The starting design was a 78-residue minibinder against a cytochrome b5 heme-binding domain-containing protein from Fungi incertae sedis.

Target sequence: MSTLQLLLEQFKANPINWALAAILTYILRYFTISNKPPQIPAKHPEVLVFKNYTPVDLLPYNGENDSRILMGVNGSVYDVTQGRNFYGPGSPYANFAGHDASRGLAKNSFDEDMMVDPHGPIDKLEDLEADDWQSLKEWENLFAGKYLLVGKLVENHSK

Starting binder: LEELIIRRAERMQERIAKLSKKARKSGSIKSKMRAAELHLAFHEIIKALEKQFGGNPKSKKRIKKMRKRNMFLMADLN

Co-folded model of the target and the binder:
């Protein structure tokens, strides 16, 4: 019997290998239970948990007060946390973090005057021209393809 | 005159776009943030063009197109 065959027998008999397999099986079972059945087919790519947010509800989700970053886009709310380098504190788009960004995206501007007072009514966007709506639509498509939809933007008094 | 200034801004944007795409392809967060700073600086140039030439409808349309492109290119960095 070669030394190599003896070592292979010892490797197969090693209880730590069986313990690792059991741990892997437990992790897979736990992960399967946590994830539930496979995700719903693409025809309804909606978030399984959907929540209403007011403009005031968004304010803490700015990457500073909360690690999550939420942003309003055309009446929808997206989790843009994975884009923290661009929406987080001190970053290029930080003005939009925790705010309704619809006007800024429609006008292709990140200037501070693109956002209305979050304690007031949601910006109705009644002054947008056809070009502005086209831009907002393009941004909405970009966000829908890149970030997690987590809810709807609703008026402060409607909670 | 006005045309020459706007054409130069459009050429500058094309050079910034090439640098921005190169930064995006590199995957380097440092390069991406430097490219983002270029887009922020160019946004200020766009604002100046709008103030100076926004009264001319033809120029306004070209400047608006530059503003849109600048913002989408910066978004592509993340």
């Amino acid at each position: 019997m070669s030394t190599l065959q003896l070592l292979l027998e010892q490797f197969k008999a090693n209880p730590i290998n069986w313990a690792l397999a059991a741990i892997l099986t437990y992790i897979l079972r736990y992960f399967t239970i946590s994830n539930k059945p496979p995700q719903i087919p693409a025809k309804h790519p909606e978030v399984l948990v959907f929540k209403n947010y007011t403009p005031v509800d968004l304010l803490p989700y700015n990457g500073e007060n909360d690690s999550r970053i939420l942003m309003g886009v055309n009446g929808s709310v997206y989790d843009v946390t994975q884009g923290r380098n661009f929406y987080g504190p001190g970053s290029p788009y930080a003005n939009f973090a925790g705010h309704d960004a619809s006007r800024g995206l429609a006008k292709n501007s990140f200037d501070e005057d693109m956002m209305v007072d979050p304690h007031g009514p949601i910006d109705k966007l009644e002054d947008l021209e056809a070009d502005d709506w086209q831009s907002l639509k393009e941004w909405e498509n970009l966000f829908a393809g890149k970030y997690l939809l987590v809810g709807k933007l609703v008026e402060n008094h409607s909670k | 005159l006005e045309e020459l200034i706007i054409r130069r801004a459009e050429r500058m944007q094309e050079r910034i776009a090439k640098l921005s795409k190169k930064a995006r392809k590199s995957g380097s967060i440092k390069s991406k943030m430097r490219a983002a700073e270029l887009h922020l600086a160019f946004h200020e140039i766009i604002k100046a063009l709008e103030k100076q030439f926004g009264g001319n409808p033809k120029s306004k349309k070209r400047i608006k197109k530059m503003r849109k492109r600048n913002m989408f290119l910066m978004a592509d960095l993340n």

The binder sat on its second and third helices. Its Met33, Ala36 and Leu40 covered target Phe86, Pro92 and Phe110, while its Met71, Phe72, Met74 and Ala75 lay around target Tyr93 and Trp139. Binder lysines formed salt bridges with target Asp111, Asp131, Asp132 and Glu138. All structures and binding changes were computed, not measured in the laboratory.

## Variant 1

In Ile29→Leu/Phe72→Met, the original isoleucine touched target Asn85, and the phenylalanine target Glu138, Trp139 and Leu142. With these edits, predicted affinity fell relative to the starting template. No reliable pose emerged, and neither edit could be singled out.

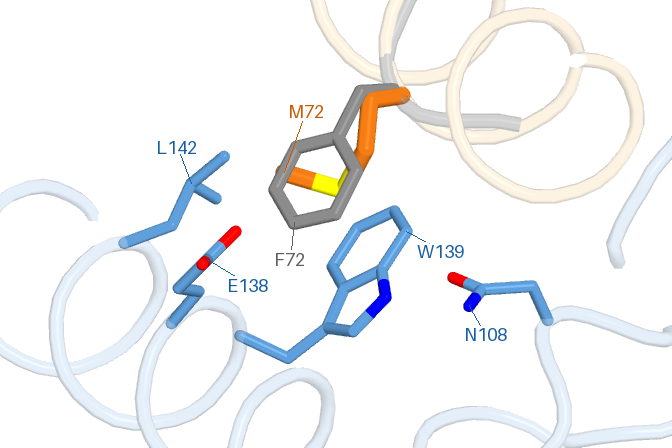
Phe72→Met is overlaid on the template's pose, with the old side chain gray, the new one orange and target Asn108, Glu138, Trp139 and Leu142 blue. Throughout, dashed lines are the polar contacts of just the one model drawn; a bond that most other predictions lack is treated as absent in the text.

## Variant 2

Phe72→Met/Asn78→Pro repeated one edit and replaced the terminal asparagine, which touched target Phe86 and Lys146 and hydrogen-bonded to target Tyr147. This binder was predicted to underperform the template. Its placement was too uncertain to reveal why.

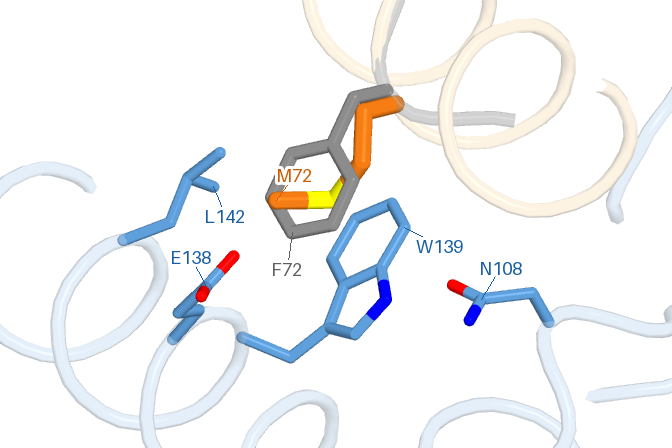
Phe72→Met is overlaid near target Glu138, Trp139 and Leu142.

## Variant 3

Ile29→Leu/Asn78→Pro changed the binder residues facing target Asn85 and Phe86. After these edits, predicted affinity was lower. Again, there was no dependable pose to interpret.

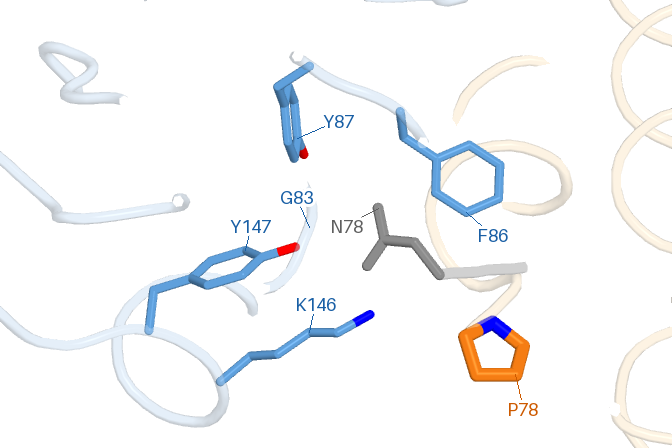
Asn78→Pro is overlaid near target Phe86, Lys146 and Tyr147.

## Variant 4

Ile29→Leu/Ala75→Phe paired the leucine edit with replacement of an alanine that touched target Trp139 and made a backbone hydrogen bond with target Lys146. Modeling suggested a large gain in affinity, and this variant became the template.

Leu29 still touched target Asn85, whereas Phe75 reached target Trp139, Leu142, Phe143, Lys146 and Tyr147 and made a backbone hydrogen bond with target Tyr93. The ring probably filled hydrophobic space that alanine left empty, although its contribution was not isolated.

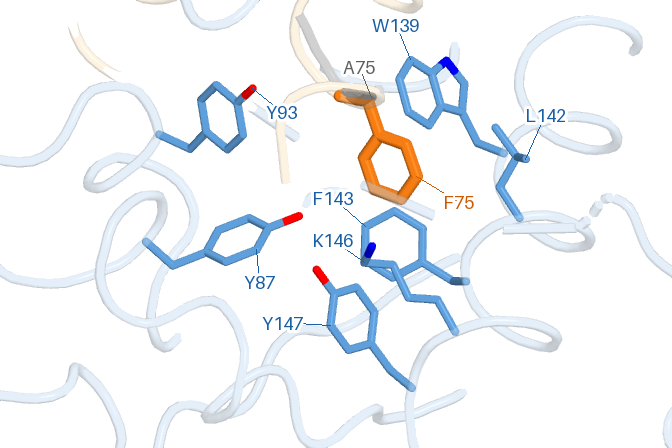
Ala75→Phe is shown among target Tyr93, Trp139, Phe143 and Tyr147.

## Variant 5

In Ser31→Thr/Gln52→Ser, the original serine had no stable contact and the glutamine touched target Ile16. With these edits, predicted affinity stayed about level, and the template was kept. Thr31 gained a backbone hydrogen bond with target Tyr30 while Ser52 lost contact, changes that may have been minor or offsetting.

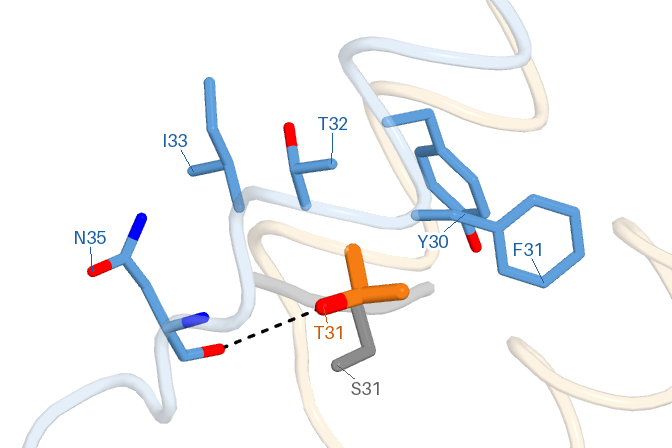
Ser31→Thr is shown near target Tyr30 and Phe31.

## Variant 6

Met71→Ile/Phe75→Ile replaced the new phenylalanine and a methionine lying against target Phe96, Asn108, Ser109, Phe110 and Trp139. This binder was predicted to underperform the template by a wide margin, and could not be placed reliably. Short, β-branched isoleucine may have lacked the reach of methionine, the flat surface of phenylalanine, or both.

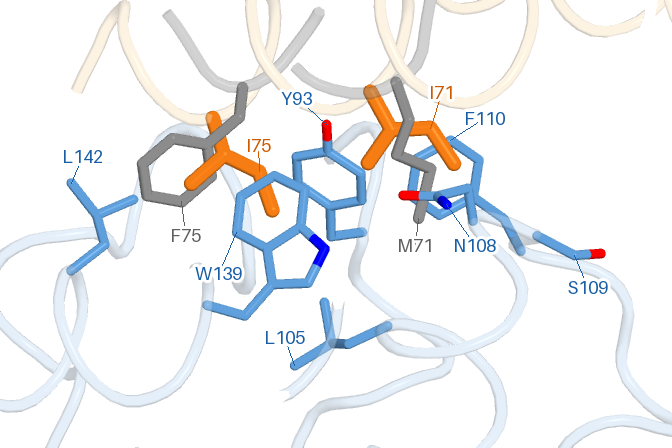
Met71→Ile/Phe75→Ile is shown with target Tyr93, Phe110 and Trp139.

## Variant 7

Lys30→Met altered a residue with no persistent target contact. After the edit, predicted affinity was lower. Met30 also lacked a partner. Backbone hydrogen bonding with target Tyr93 moved from binder Met74 and Phe75 to Met71, but local contacts did not explain the loss.

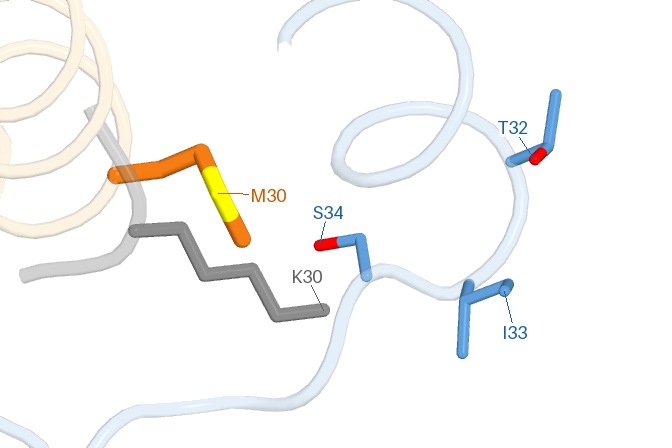
Lys30→Met is shown near target Thr32, Ile33 and Ser34.

## Variant 8

In Ala36→Val/Asn78→Pro, the original alanine touched target Phe86 and Pro92, while the asparagine hydrogen-bonded to target Tyr87, Lys146 and Tyr147. Modeling suggested that the binder gained affinity, and both edits entered the template.

Val36 added target Tyr93 to its contacts, and Pro78 rested on target Phe86 and Tyr93. Nonpolar packing on these rings may have outweighed the lost hydrogen bonds. Proline had also appeared in two unfavorable variants, so any benefit from it probably depended on context.

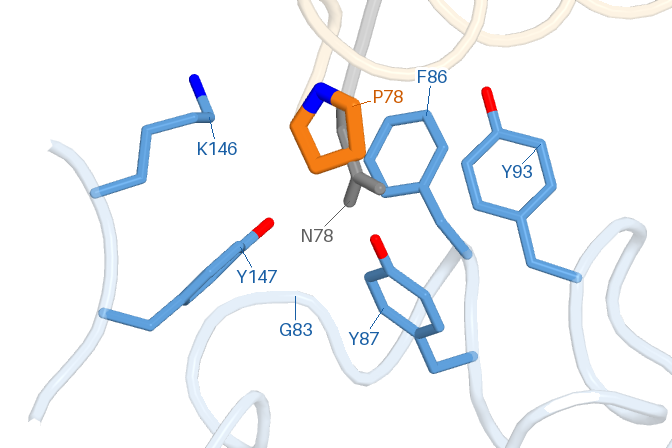
Asn78→Pro is shown with target Phe86, Tyr93 and Tyr147.

## Variant 9

Lys47→Tyr/Lys68→Ser replaced lysines that formed salt bridges with target Asp111 and Glu138, respectively. With these edits, predicted affinity was essentially unchanged, and neither was retained. Tyr47 found no stable partner, and Ser68 only grazed target Asn108 and Ser135. The bridges perhaps contributed little because water competes for such charges.

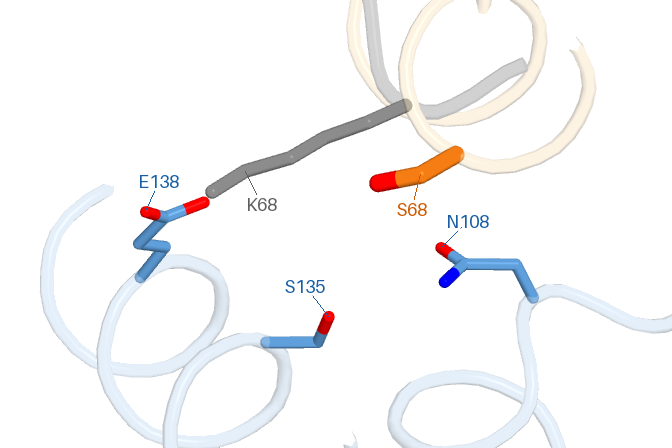
Lys68→Ser is shown with target Asn108, Ser135 and Glu138.

## Variant 10

His43→Met replaced a histidine resting against target Phe110. The binder bearing it was predicted to outperform the template, which it replaced. Met43 only brushed target Asn108, the pose shifted, and the binder's N-terminal region lost contacts with target Gln10, Phe11 and Leu24. Removing a polar ring may have let the helices settle better, but the contacts gave no clear explanation.

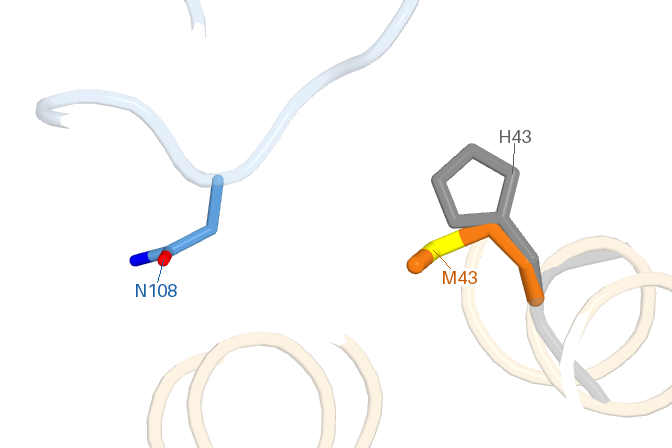
His43→Met is shown beside target Asn108.

## Variant 11

In Phe75→Met/Leu77→Ser, the phenylalanine by now lay among target Tyr87, Tyr93, Phe96, Phe110 and Trp139, while the leucine grazed target Phe86. After these edits, predicted affinity was lower.

Met75 kept those partners and added target Leu105, while Ser77 made no lasting contact. The pose shifted, and binder Asp76 lost its salt bridge with target Lys146. A flexible chain may have suited the aromatic pocket less than a ring, though serine's weaker helix propensity could also have mattered.

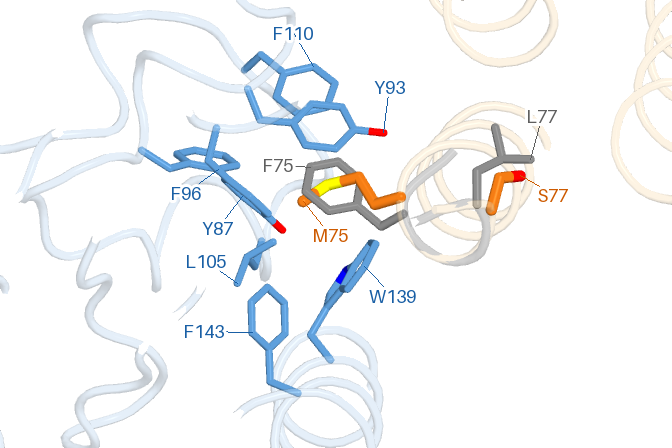
Phe75→Met/Leu77→Ser is shown with target Tyr87, Tyr93, Phe96 and Trp139.

## Variant 12

Lys32→Val/Leu40→Trp changed residues touching target Phe86 and Phe110, respectively. Modeling suggested a large loss of affinity and yielded no trustworthy pose. Tryptophan may have crowded the interface, or valine may have weakened the helix.

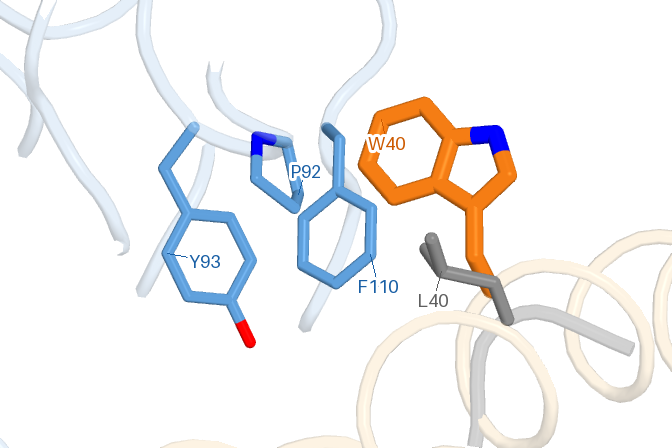
Leu40→Trp is shown with target Pro92, Tyr93 and Phe110.

## Variant 13

Phe72→Tyr added a hydroxyl to the ring contacting target Glu138, Trp139 and Leu142. With this edit, predicted affinity fell. Tyr72 no longer touched target Glu138, and binder Phe75 lost target Phe110. Accommodating the polar group may have disturbed neighboring packing.

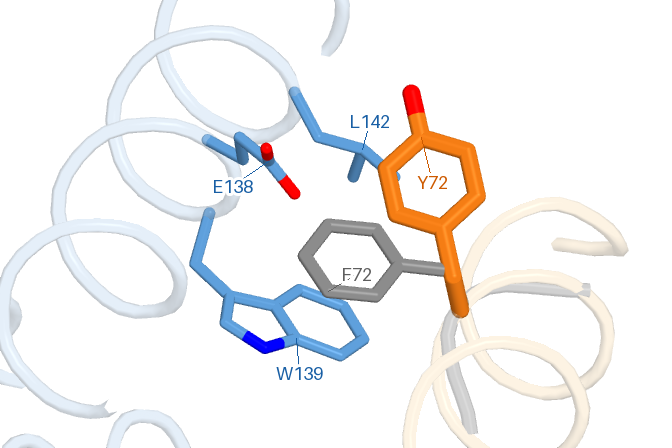
Phe72→Tyr is shown with target Glu138, Trp139 and Leu142.

## Variant 14

Phe72→Met replaced the same ring, this time as a lone edit. This binder was predicted to perform like the template, which was kept. In a shifted pose, Met72 touched target Glu138 and Trp139, and the binder's N-terminus regained target Gln10 and Phe11. A nonpolar side chain apparently sufficed here, at least in this template.

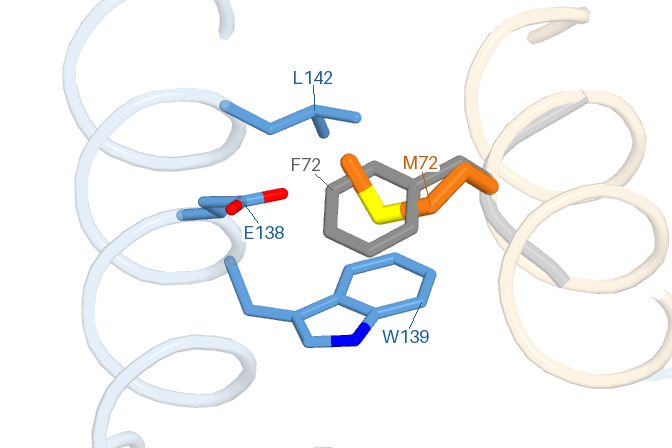
Phe72→Met is shown with target Glu138, Trp139 and Leu142.

## Variant 15

Lys47→Gln/Phe72→Tyr combined the tyrosine edit with replacement of the lysine paired with target Asp111. After these edits, predicted affinity was lower. Gln47 had no stable partner, and Tyr72 again touched only target Trp139 and Leu142. Tyrosine, unfavorable on its own, could account for the result.

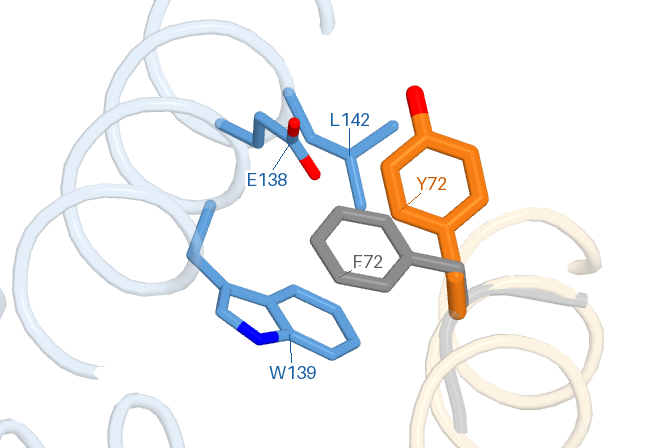
Phe72→Tyr is shown beside target Glu138, Trp139 and Leu142.

## Variant 16

Arg67→Asp reversed the charge of a residue hydrogen-bonded to the backbone of target Asn108. Modeling suggested that the binder lost affinity. Asp67 still touched that residue but lacked the bond. The pose shifted, separating binder Lys47 from target Asp111 and binder Phe72 from target Trp139. A carboxylate cannot replace arginine as a donor, and nearby target acids may have repelled it.

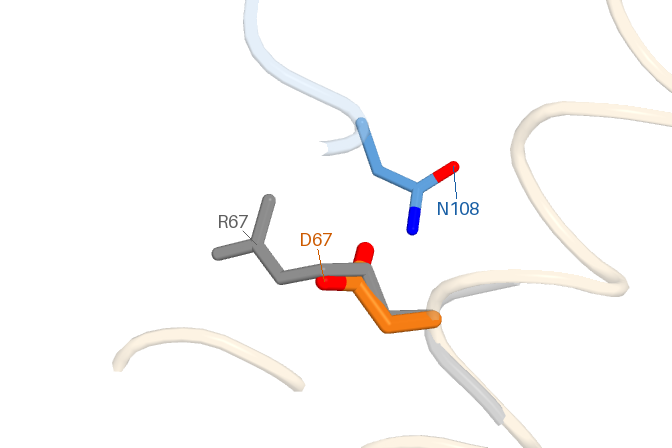
Arg67→Asp is shown beside target Asn108.

## Final design and target preferences

The best design was variant 10, carrying Ile29→Leu/Ala36→Val/His43→Met/Ala75→Phe/Asn78→Pro. It had a confidently modeled interface and was predicted to bind far better than the starting design.

Final binder: LEELIIRRAERMQERIAKLSKKARKSGSLKSKMRAVELHLAFMEIIKALEKQFGGNPKSKKRIKKMRKRNMFLMFDLP

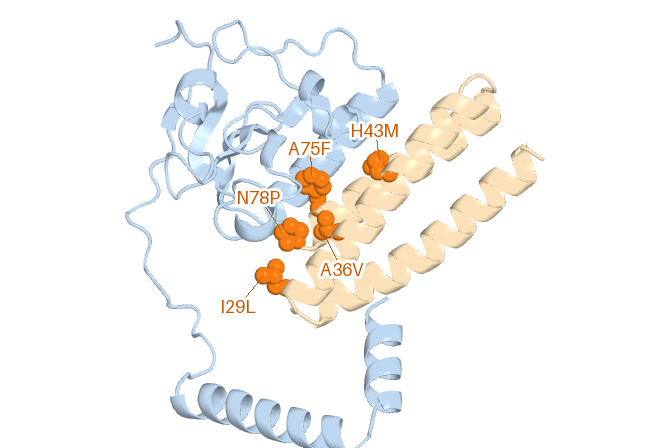
The final complex shows the target in pale blue and the binder in pale orange, with changed side chains as orange spheres.

The predictions favored a nonpolar binder face against target Phe86, Tyr93, Phe110 and Trp139. On the binder's third helix, this meant an aromatic ring at 75, a long, unbranched methionine at 71, and phenylalanine or methionine at 72. On its second helix, it meant moderately sized Val36, Leu40 and Met43, with terminal Pro78 packing on the same target patch. Of these positions, only 43 and 72 were tested by single edits.

Among the binder's polar residues, the predictions favored keeping the hydrogen-bond donor Arg67 and, for unclear reasons, Lys30, whereas the salt bridges of Lys47 and Lys68 appeared dispensable. They argued against tyrosine at 72 and aspartate at 67 and, on the evidence of paired edits only, against isoleucine at 71, loss of the ring at 75 and tryptophan at 40.